# An antibody Fv against a DUF4115 domain-containing protein

The target is a DUF4115 domain-containing protein from a Planctomycetota bacterium.

Target sequence: MTPSLDPPIRAPSTVMEGGTLVVETAAGVKEVTIAIPGGGTRRVRVSNGRAEFLLPPGVRGGTPIFVGDGTKPVPFTTTVMVVGSP

Starting Fv, numbered sequentially along each chain: VH: QVQLVQSGAEVKKPGASVKVSCKASGYISDDDFIVWVRQAPGQGLEWMGDLYLGSGLTFYSENFKGRVTMTRDTSTSTVYMELSSLRSEDTAVYYCARKEPIREELDHWGQGTLVTVSS VL: DIQMTQSPSSLSASVGDRVTITCQASQDIDDYLSWYQQKPGKAPKLLIYYADYLADGVPSRFSGSGSGQDYTLTISSLQPEDFATYYCLQSYDYPLTFGQGTKLEIK

In silico complex, binder last:
Amino acid sequence: MTPSLDPPIRAPSTVMEGGTLVVETAAGVKEVTIAIPGGGTRRVRVSNGRAEFLLPPGVRGGTPIFVGDGTKPVPFTTTVMVVGSP
Amino acid sequence: QVQLVQSGAEVKKPGASVKVSCKASGYISDDDFIVWVRQAPGQGLEWMGDLYLGSGLTFYSENFKGRVTMTRDTSTSTVYMELSSLRSEDTAVYYCARKEPIREELDHWGQGTLVTVSS
Amino acid sequence: DIQMTQSPSSLSASVGDRVTITCQASQDIDDYLSWYQQKPGKAPKLLIYYADYLADGVPSRFSGSGSGQDYTLTISSLQPEDFATYYCLQSYDYPLTFGQGTKLEIK
Repeated sequence: MTPSLDPPIRAPSTVMEGGTLVVETAAGVKEVTIAIPGGGTRRVRVSNGRAEFLLPPGVRGGTPIFVGDGTKPVPFTTTVMVVGSP
Repeated sequence: QVQLVQSGAEVKKPGASVKVSCKASGYISDDDFIVWVRQAPGQGLEWMGDLYLGSGLTFYSENFKGRVTMTRDTSTSTVYMELSSLRSEDTAVYYCARKEPIREELDHWGQGTLVTVSS
Repeated sequence: DIQMTQSPSSLSASVGDRVTITCQASQDIDDYLSWYQQKPGKAPKLLIYYADYLADGVPSRFSGSGSGQDYTLTISSLQPEDFATYYCLQSYDYPLTFGQGTKLEIK
């Protein structure tokens, strides 16, 4: 019997500038990729079903952050929008 | 399938501006980027900047900062690149390409737009 | 900025030859390396992404390898249609930077 078809990653739809992005993962996901336009791409290790990523100071509201489950060549992806504080 | 169709060739004088269009068709996502790359005659490829299709957010190469502006028109699925204060060394073929946000490869390219700057 | 040093700048080879082209990054780029083929008067065409994944529709004689700072494109048995200029691109960090290109010519 295959396990349930849970998505391999879950992320919030938004994250505040300067905040910490928390990505929840299914069992077996060892790292996530976090792509930040203008800031490059990072691998973040999963620990206890979570990957935590503190946004760098230059990531402003309106920036999309793309989160992938690390599967190649076609990852499962979701988008997190950075929200600014006025 | 994704297709990127660019506007036609342009001849400009030094000091003028040029605006090249890139119309996307097919299954292009709001999460994709349009990237502009130029190639001077006999030279390699040079990244100019990215535009995020979802919001119009832009990132420009420092080599063009102040002279390049990229914009989008969501109603026509078209992205524009405008290069101002043209010089003879801006003579090049200008390409648009689709960049996938996670894999970051340029998997679909426009046909190129020749811009010739001559006095 | 990440500099991409591509070598050789030009290469002459015969149909059937094995050809290798290299790119060296000035820092680790974590396999965010893609290869493009460009024929005269045409737009570049994606061959390889993530250092070693073959793009759709690209013949299996093309392969990519490498990691860290050093990456290689291999053509296992050169065909007449493979004479072109080849470029690598790093997409690990901004600004995006291309190698200088390798012109592959028929001997």

Nothing here was measured: all structures and effects on binding are computed predictions.

## CDR-L3 and the CDR2 loops

VL D93, in CDR-L3, only brushes target G39 and G40. Should VL D93→N go into an affinity-maturation round?

Result: Optional; predicted binding seems unaffected, and the starting design remains the running best. Asparagine brushes the same glycines and target T41, while VL Y94 loses target P37. The charge at 93 appears to matter little.

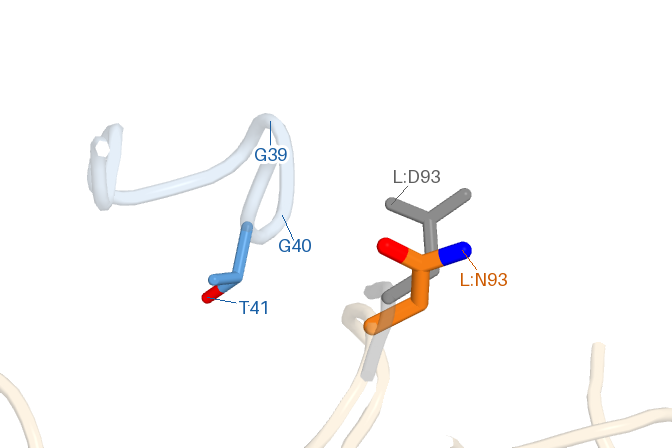
VL D93→N beside target G39, G40 and T41, with the old side chain gray, the new one orange and target residues blue. In every panel, a dashed line is a polar contact in that particular model; the description keeps to bonds found in a majority of the models.

VH L57, in CDR-H2, grazes target G62, T63 and P64. Does VH L57→Y make the Fv bind better?

Result: No, predicted binding stays about the same, so leucine stays. The ring rests against target P37, T63 and P64, and VL D30 gains a backbone hydrogen bond to target R43. However, VH F59 loses P37, so one ring may simply be taking over from another.

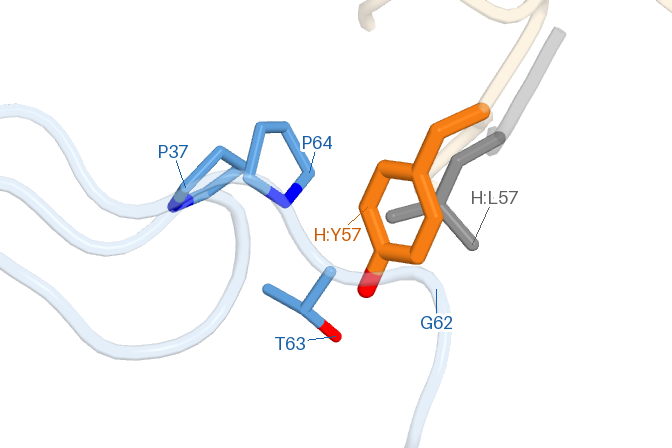
VH L57→Y with target P37, G62, T63 and P64.

VL Y50, in CDR-L2, lies against target K72. How does binding shift, if at all, with VL Y50→I?

Result: It shows no real shift in the prediction, and tyrosine is kept. Isoleucine still meets K72, suggesting that this contact does not need an aromatic ring.

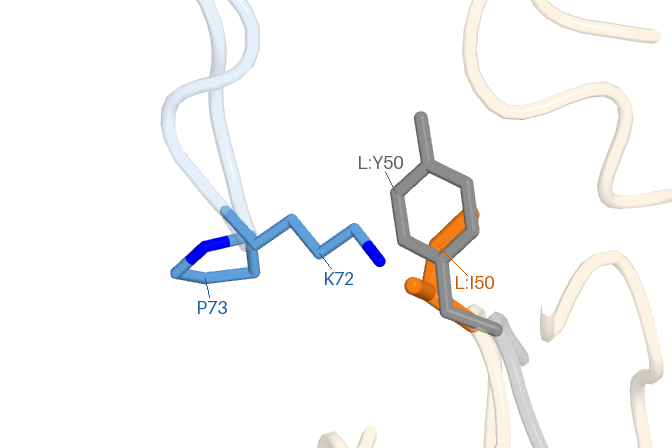
VL Y50→I with target K72 and P73.

Return to VH L57, at the edge of target G62 to P64. Is the VH L57→Q variant a stronger binder than the running best, or a weaker one?

Result: A predicted weaker one, and it is dropped. The variant has no reliable placement on the target, so its contacts cannot be read. A flexible, polar amide may suit this spot less well than leucine or a ring.

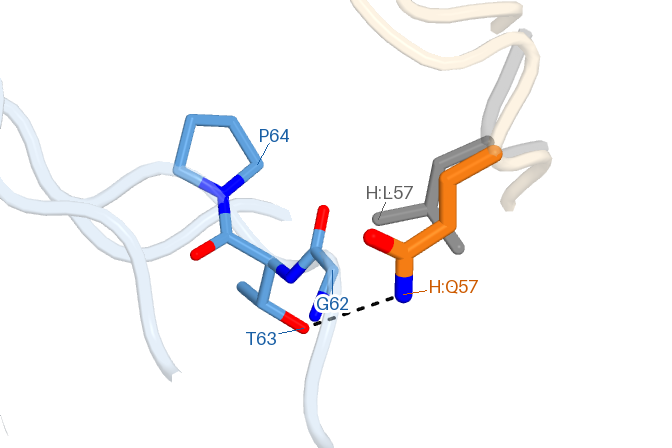
VH L57→Q with target G62, T63 and P64.

VL Y94, in CDR-L3, covers target P37 and G38. Is VL Y94→N worth taking forward?

Result: Optional; modelled binding seems unchanged, and tyrosine stays. Asparagine keeps G38 but not P37, while VL D93 gains a hydrogen bond to the backbone of target G40. That bond may offset the lost packing.

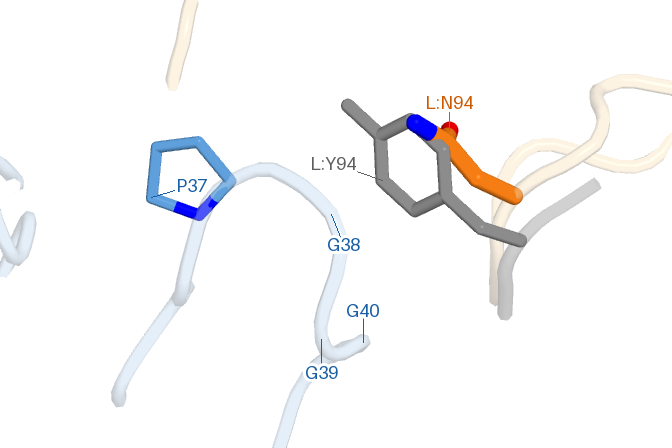
VL Y94→N with target P37 to G40.

## CDR-H3 and the tyrosines near target T41

VH I102, in CDR-H3, sits against target F66, V67, P75 and T77. Does VH I102→M improve binding?

Result: Yes, predicted binding goes up, and this variant becomes the running best. Methionine keeps F66 and T77 and reaches target T33, though V67 and P75 drop out in this model. Its longer, unbranched side chain probably fits the face of the strands more comfortably.

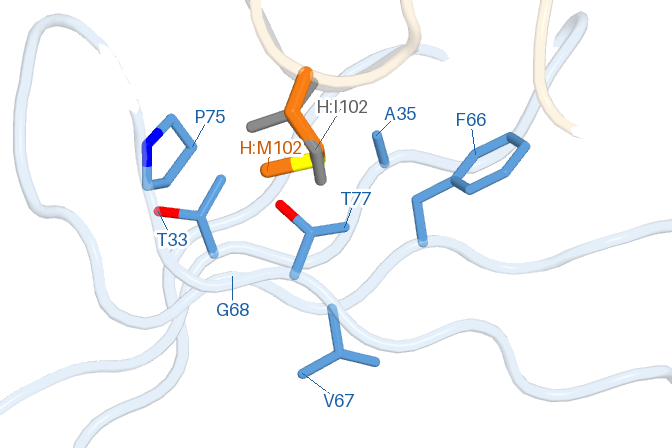
VH I102→M with target T33, A35, F66, P75 and T77.

Next door, VH P101 also leans on target F66. What happens to binding with VH P101→I?

Result: Predicted binding shifts sharply downward, so proline stays. No convincing bound arrangement emerges. Isoleucine is hydrophobic too, so the likely loss is proline's compact shape or its restraint on the backbone, which may hold CDR-H3 against F66.

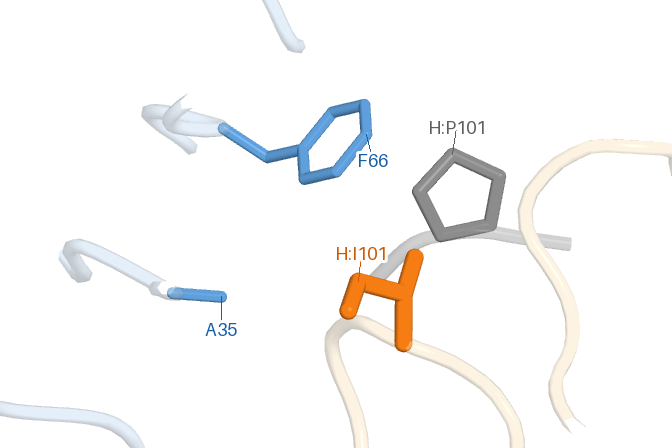
VH P101→I with target A35 and F66.

VL Y32, in CDR-L1, rests on target T41. Which better describes VL Y32→G: stronger than the running best, or weaker?

Result: Weaker, by prediction, and it is set aside. Glycine makes no lasting contact with the target, although VH M102 picks up target A35. Removing the ring probably leaves T41 poorly covered and may loosen the loop.

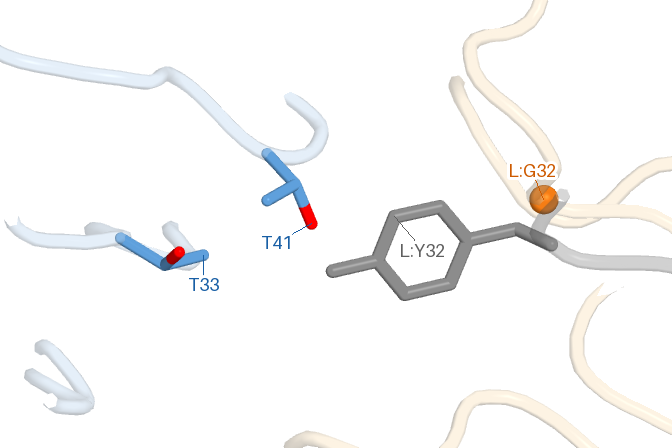
VL Y32→G with target T33 and T41.

VL Y92, in CDR-L3, only skims target G40 and T41 in the running best. Should VL Y92→P go into affinity maturation?

Result: Optional; computed binding seems unaffected, and the replacement is not kept. Proline skims T41, and VH M102 again gains target A35. Unlike VL Y32, this tyrosine appears to contribute little through its ring.

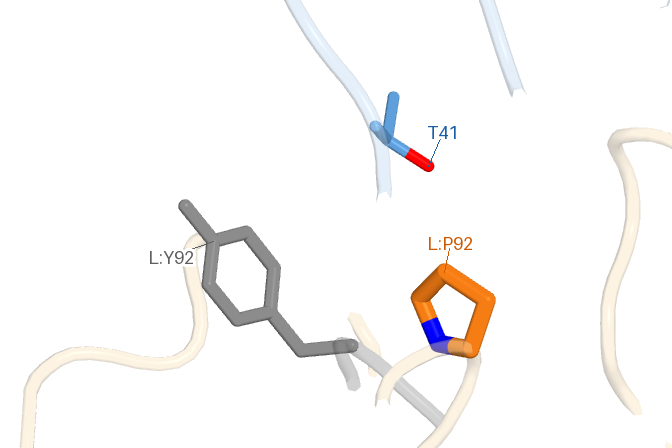
VL Y92→P near target T41, with the old binder overlaid on the new pose.

VH M102 now touches target T33, F66 and T77. Does VH M102→H tighten binding?

Result: No, it is predicted to bind worse, so methionine stays. Histidine meets target P75 and T77 but gives up T33 and F66. Isoleucine and methionine both reach F66, and a rigid, polar ring is probably a poorer partner for that hydrophobic surface.

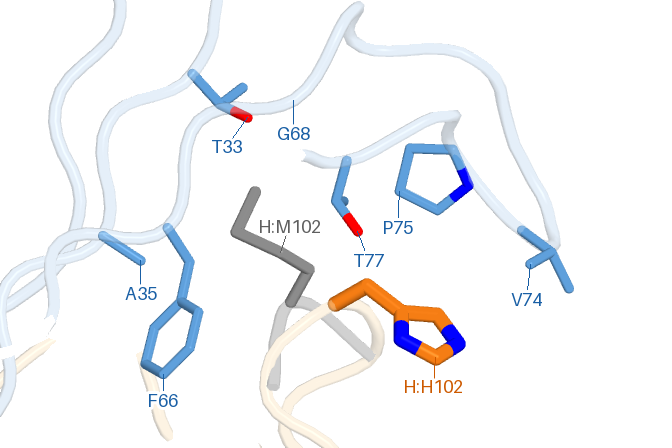
VH M102→H with target T33, F66, P75 and T77.

## CDR-L2 and CDR-H2

VL Y53, in CDR-L2, spans target loop residues K72 and P73. Which way does binding move, if at all, with VL Y53→V?

Result: It moves downward in the prediction, and tyrosine is retained. Valine touches only P73, and a new backbone hydrogen bond from VL Y50 to K72 does not make up the difference. Valine seems too short to cover this loop.

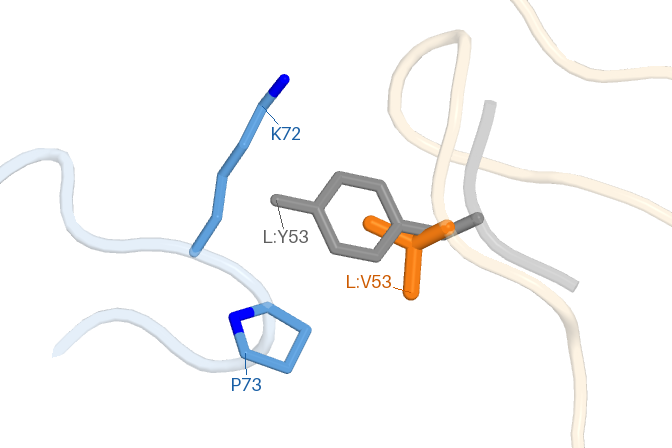
VL Y53→V with target K72 and P73.

VL Y50 also touches both target K72 and P73 in the running best. Is the VL Y50→D variant stronger or weaker?

Result: Neither; it is predicted to bind equivalently and is not adopted. Aspartate lies against K72 and forms a salt bridge with it. VH E104 gains a hydrogen bond to target T41, and VL D30 and Y32 make new contacts with target R43.

Meanwhile, VL Y49 and Y53 lose target P73, and VH D31 loses its hydrogen bond to target T79. The gains and losses appear to cancel.

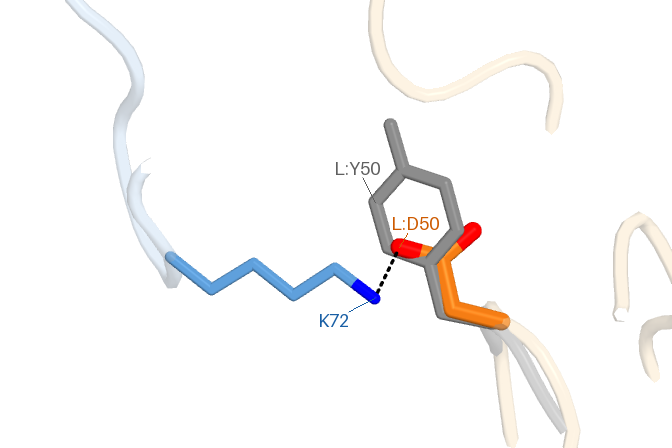
VL Y50→D near target K72, with the old binder overlaid on the new pose.

VH L57 now rests against target T63. Does VH L57→F deserve a place in affinity maturation?

Result: Optional; predicted binding seems unchanged, and leucine stays. Like tyrosine, phenylalanine contacts target P37, T63 and P64 while VH F59 loses P37. With or without a hydroxyl, a ring here seems only to redistribute the packing.

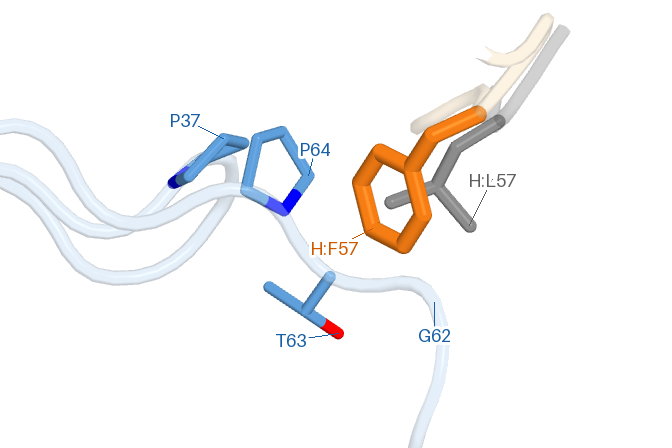
VH L57→F with target P37, G62, T63 and P64.

Consider VL Y50 again, against target K72 and P73. Does VL Y50→G make a better binder?

Result: No, predicted binding weakens, and the variant is dropped. Glycine has no consistent contact with the target. Tyrosine, isoleucine and aspartate all reach K72, so the position seems to need a side chain that engages the lysine, by packing or by charge.

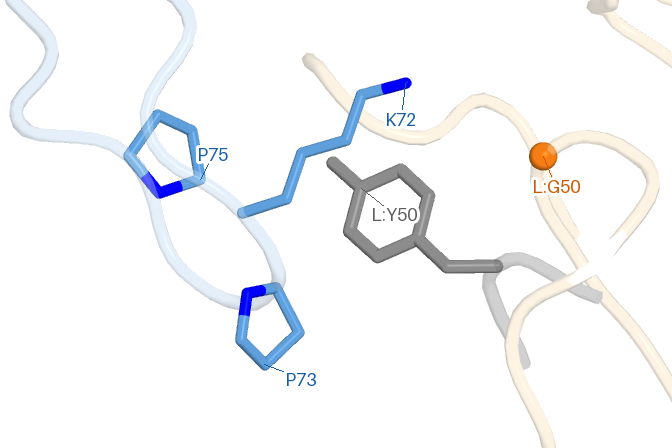
VL Y50→G with target K72, P73 and P75.

VL Y53 lies across the same target K72 and P73. How does binding respond to VL Y53→Q?

Result: Modelled binding shifts downward, so tyrosine stays. Glutamine keeps K72 but misses P73, the reverse of valine, and VH L57 loses target T63. A broad ring probably works best because it can cover the lysine and the proline together.

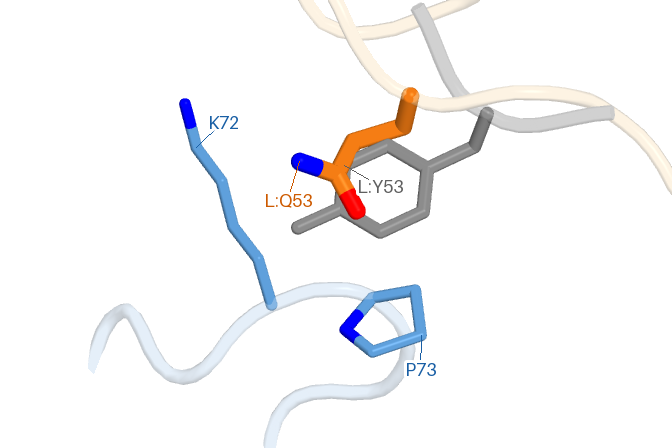
VL Y53→Q with target K72 and P73.

## The rim of the interface

VH L57 has target T63 as its steady partner. Which better describes VH L57→I: a stronger binder than the running best, or a weaker one?

Result: A predicted stronger one, and it becomes the running best, carrying VH M102 with it. Isoleucine contacts target R60, G62 and T63. VH S55 now sits against G62 and hydrogen-bonds to its backbone, and the VH T58 backbone bonds to R60.

Isoleucine is as large and as nonpolar as leucine, but branches closer to the backbone. That shape may settle CDR-H2 against the target in a way that the rings and glutamine do not.

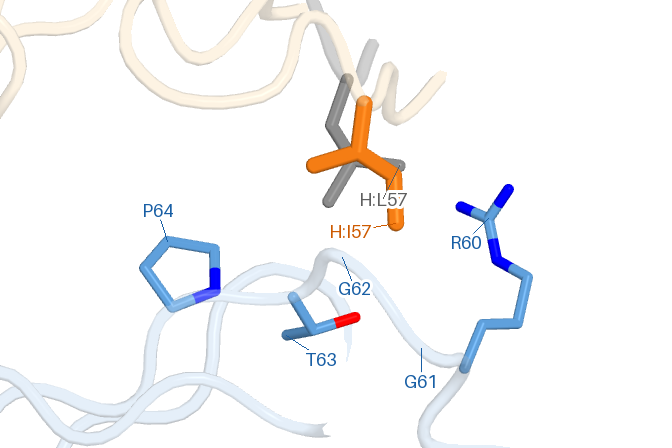
VH L57→I with target R60 to P64.

VL D93 now hydrogen-bonds to the backbone of target G40. Should VL D93→Q go into affinity maturation?

Result: Yes; it is predicted to boost binding and joins the running best. Glutamine gives up that bond and only brushes target G39 and G40, but VL Y94 now lies against G39 and pairs with it backbone to backbone.

The benefit probably comes through this neighbour. Losing the charge is unlikely to be the whole reason, since asparagine made no difference, though it was tried in the starting design.

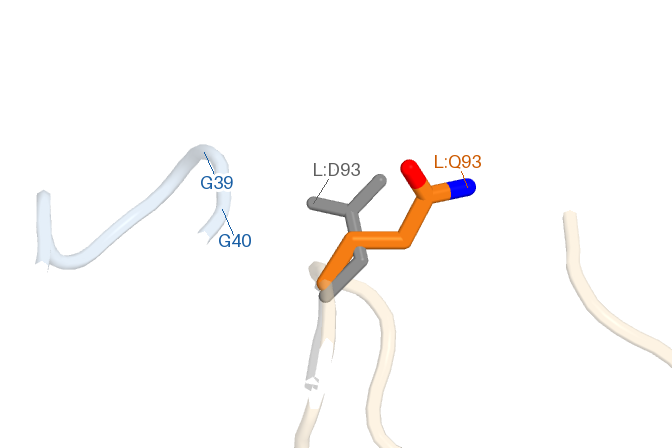
VL D93→Q with target G39 and G40.

VL A55, in CDR-L2, has no regular contact with the target. Does VL A55→Q strengthen binding?

Result: No, predicted binding stays about the same, and alanine is kept. Glutamine makes no lasting contact either, probably because the position is too far from the target.

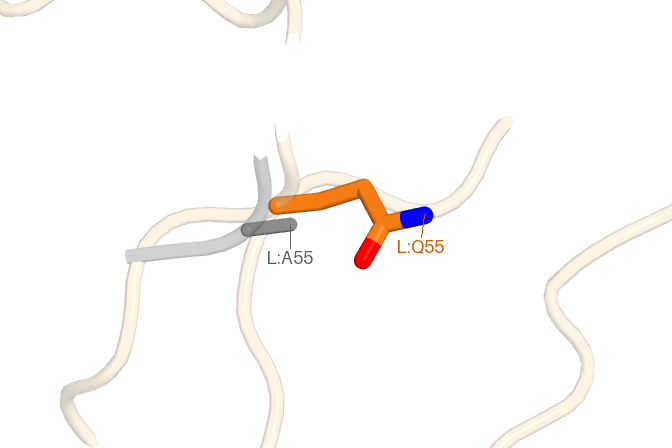
VL A55→Q, with no target residue close enough to draw.

## What the target asks of a binder

The best design is VH L57→I + VH I102→M + VL D93→Q. It is predicted to bind far better than the starting Fv, with a confidently modelled interface.

Its sequence: VH: QVQLVQSGAEVKKPGASVKVSCKASGYISDDDFIVWVRQAPGQGLEWMGDLYLGSGITFYSENFKGRVTMTRDTSTSTVYMELSSLRSEDTAVYYCARKEPMREELDHWGQGTLVTVSS VL: DIQMTQSPSSLSASVGDRVTITCQASQDIDDYLSWYQQKPGKAPKLLIYYADYLADGVPSRFSGSGSGQDYTLTISSLQPEDFATYYCLQSYQYPLTFGQGTKLEIK

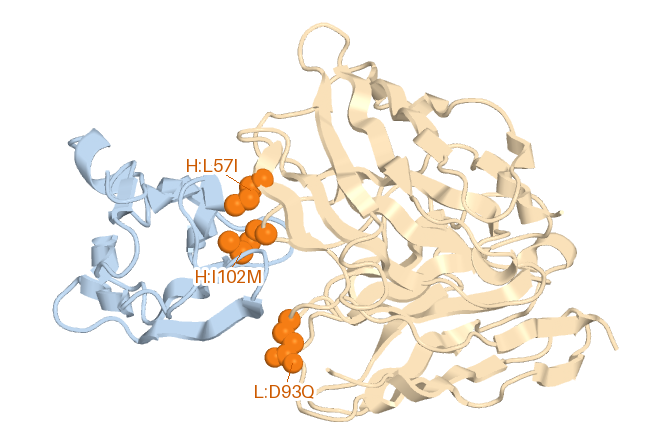
The final complex, with the target pale blue, the binder pale orange and the changed side chains as orange spheres.

The predictions favor a hydrophobic core around target F66, with proline at VH 101 and flexible methionine at VH 102, which finally touches target A35, F66, V67, P75 and T77. VH D31, F33 and Y52 also meet F66, and VL D30 forms a salt bridge with target R43, though none of these was varied.

At the rim, they favor isoleucine at VH 57 and glutamine at VL 93, each accompanied by new hydrogen bonds from neighbours to the backbone of a target glycine. They also favor tyrosine at VL 32 over target T41, tyrosine at VL 53 across target K72 and P73, and a side chain at VL 50 that reaches K72. VL 55, 92 and 94 each tolerate the replacement tried.

The predictions disfavor glycine at VL 32 or 50, smaller side chains at VL 53, the polar replacements glutamine at VH 57 and histidine at VH 102, and above all isoleucine in place of VH P101.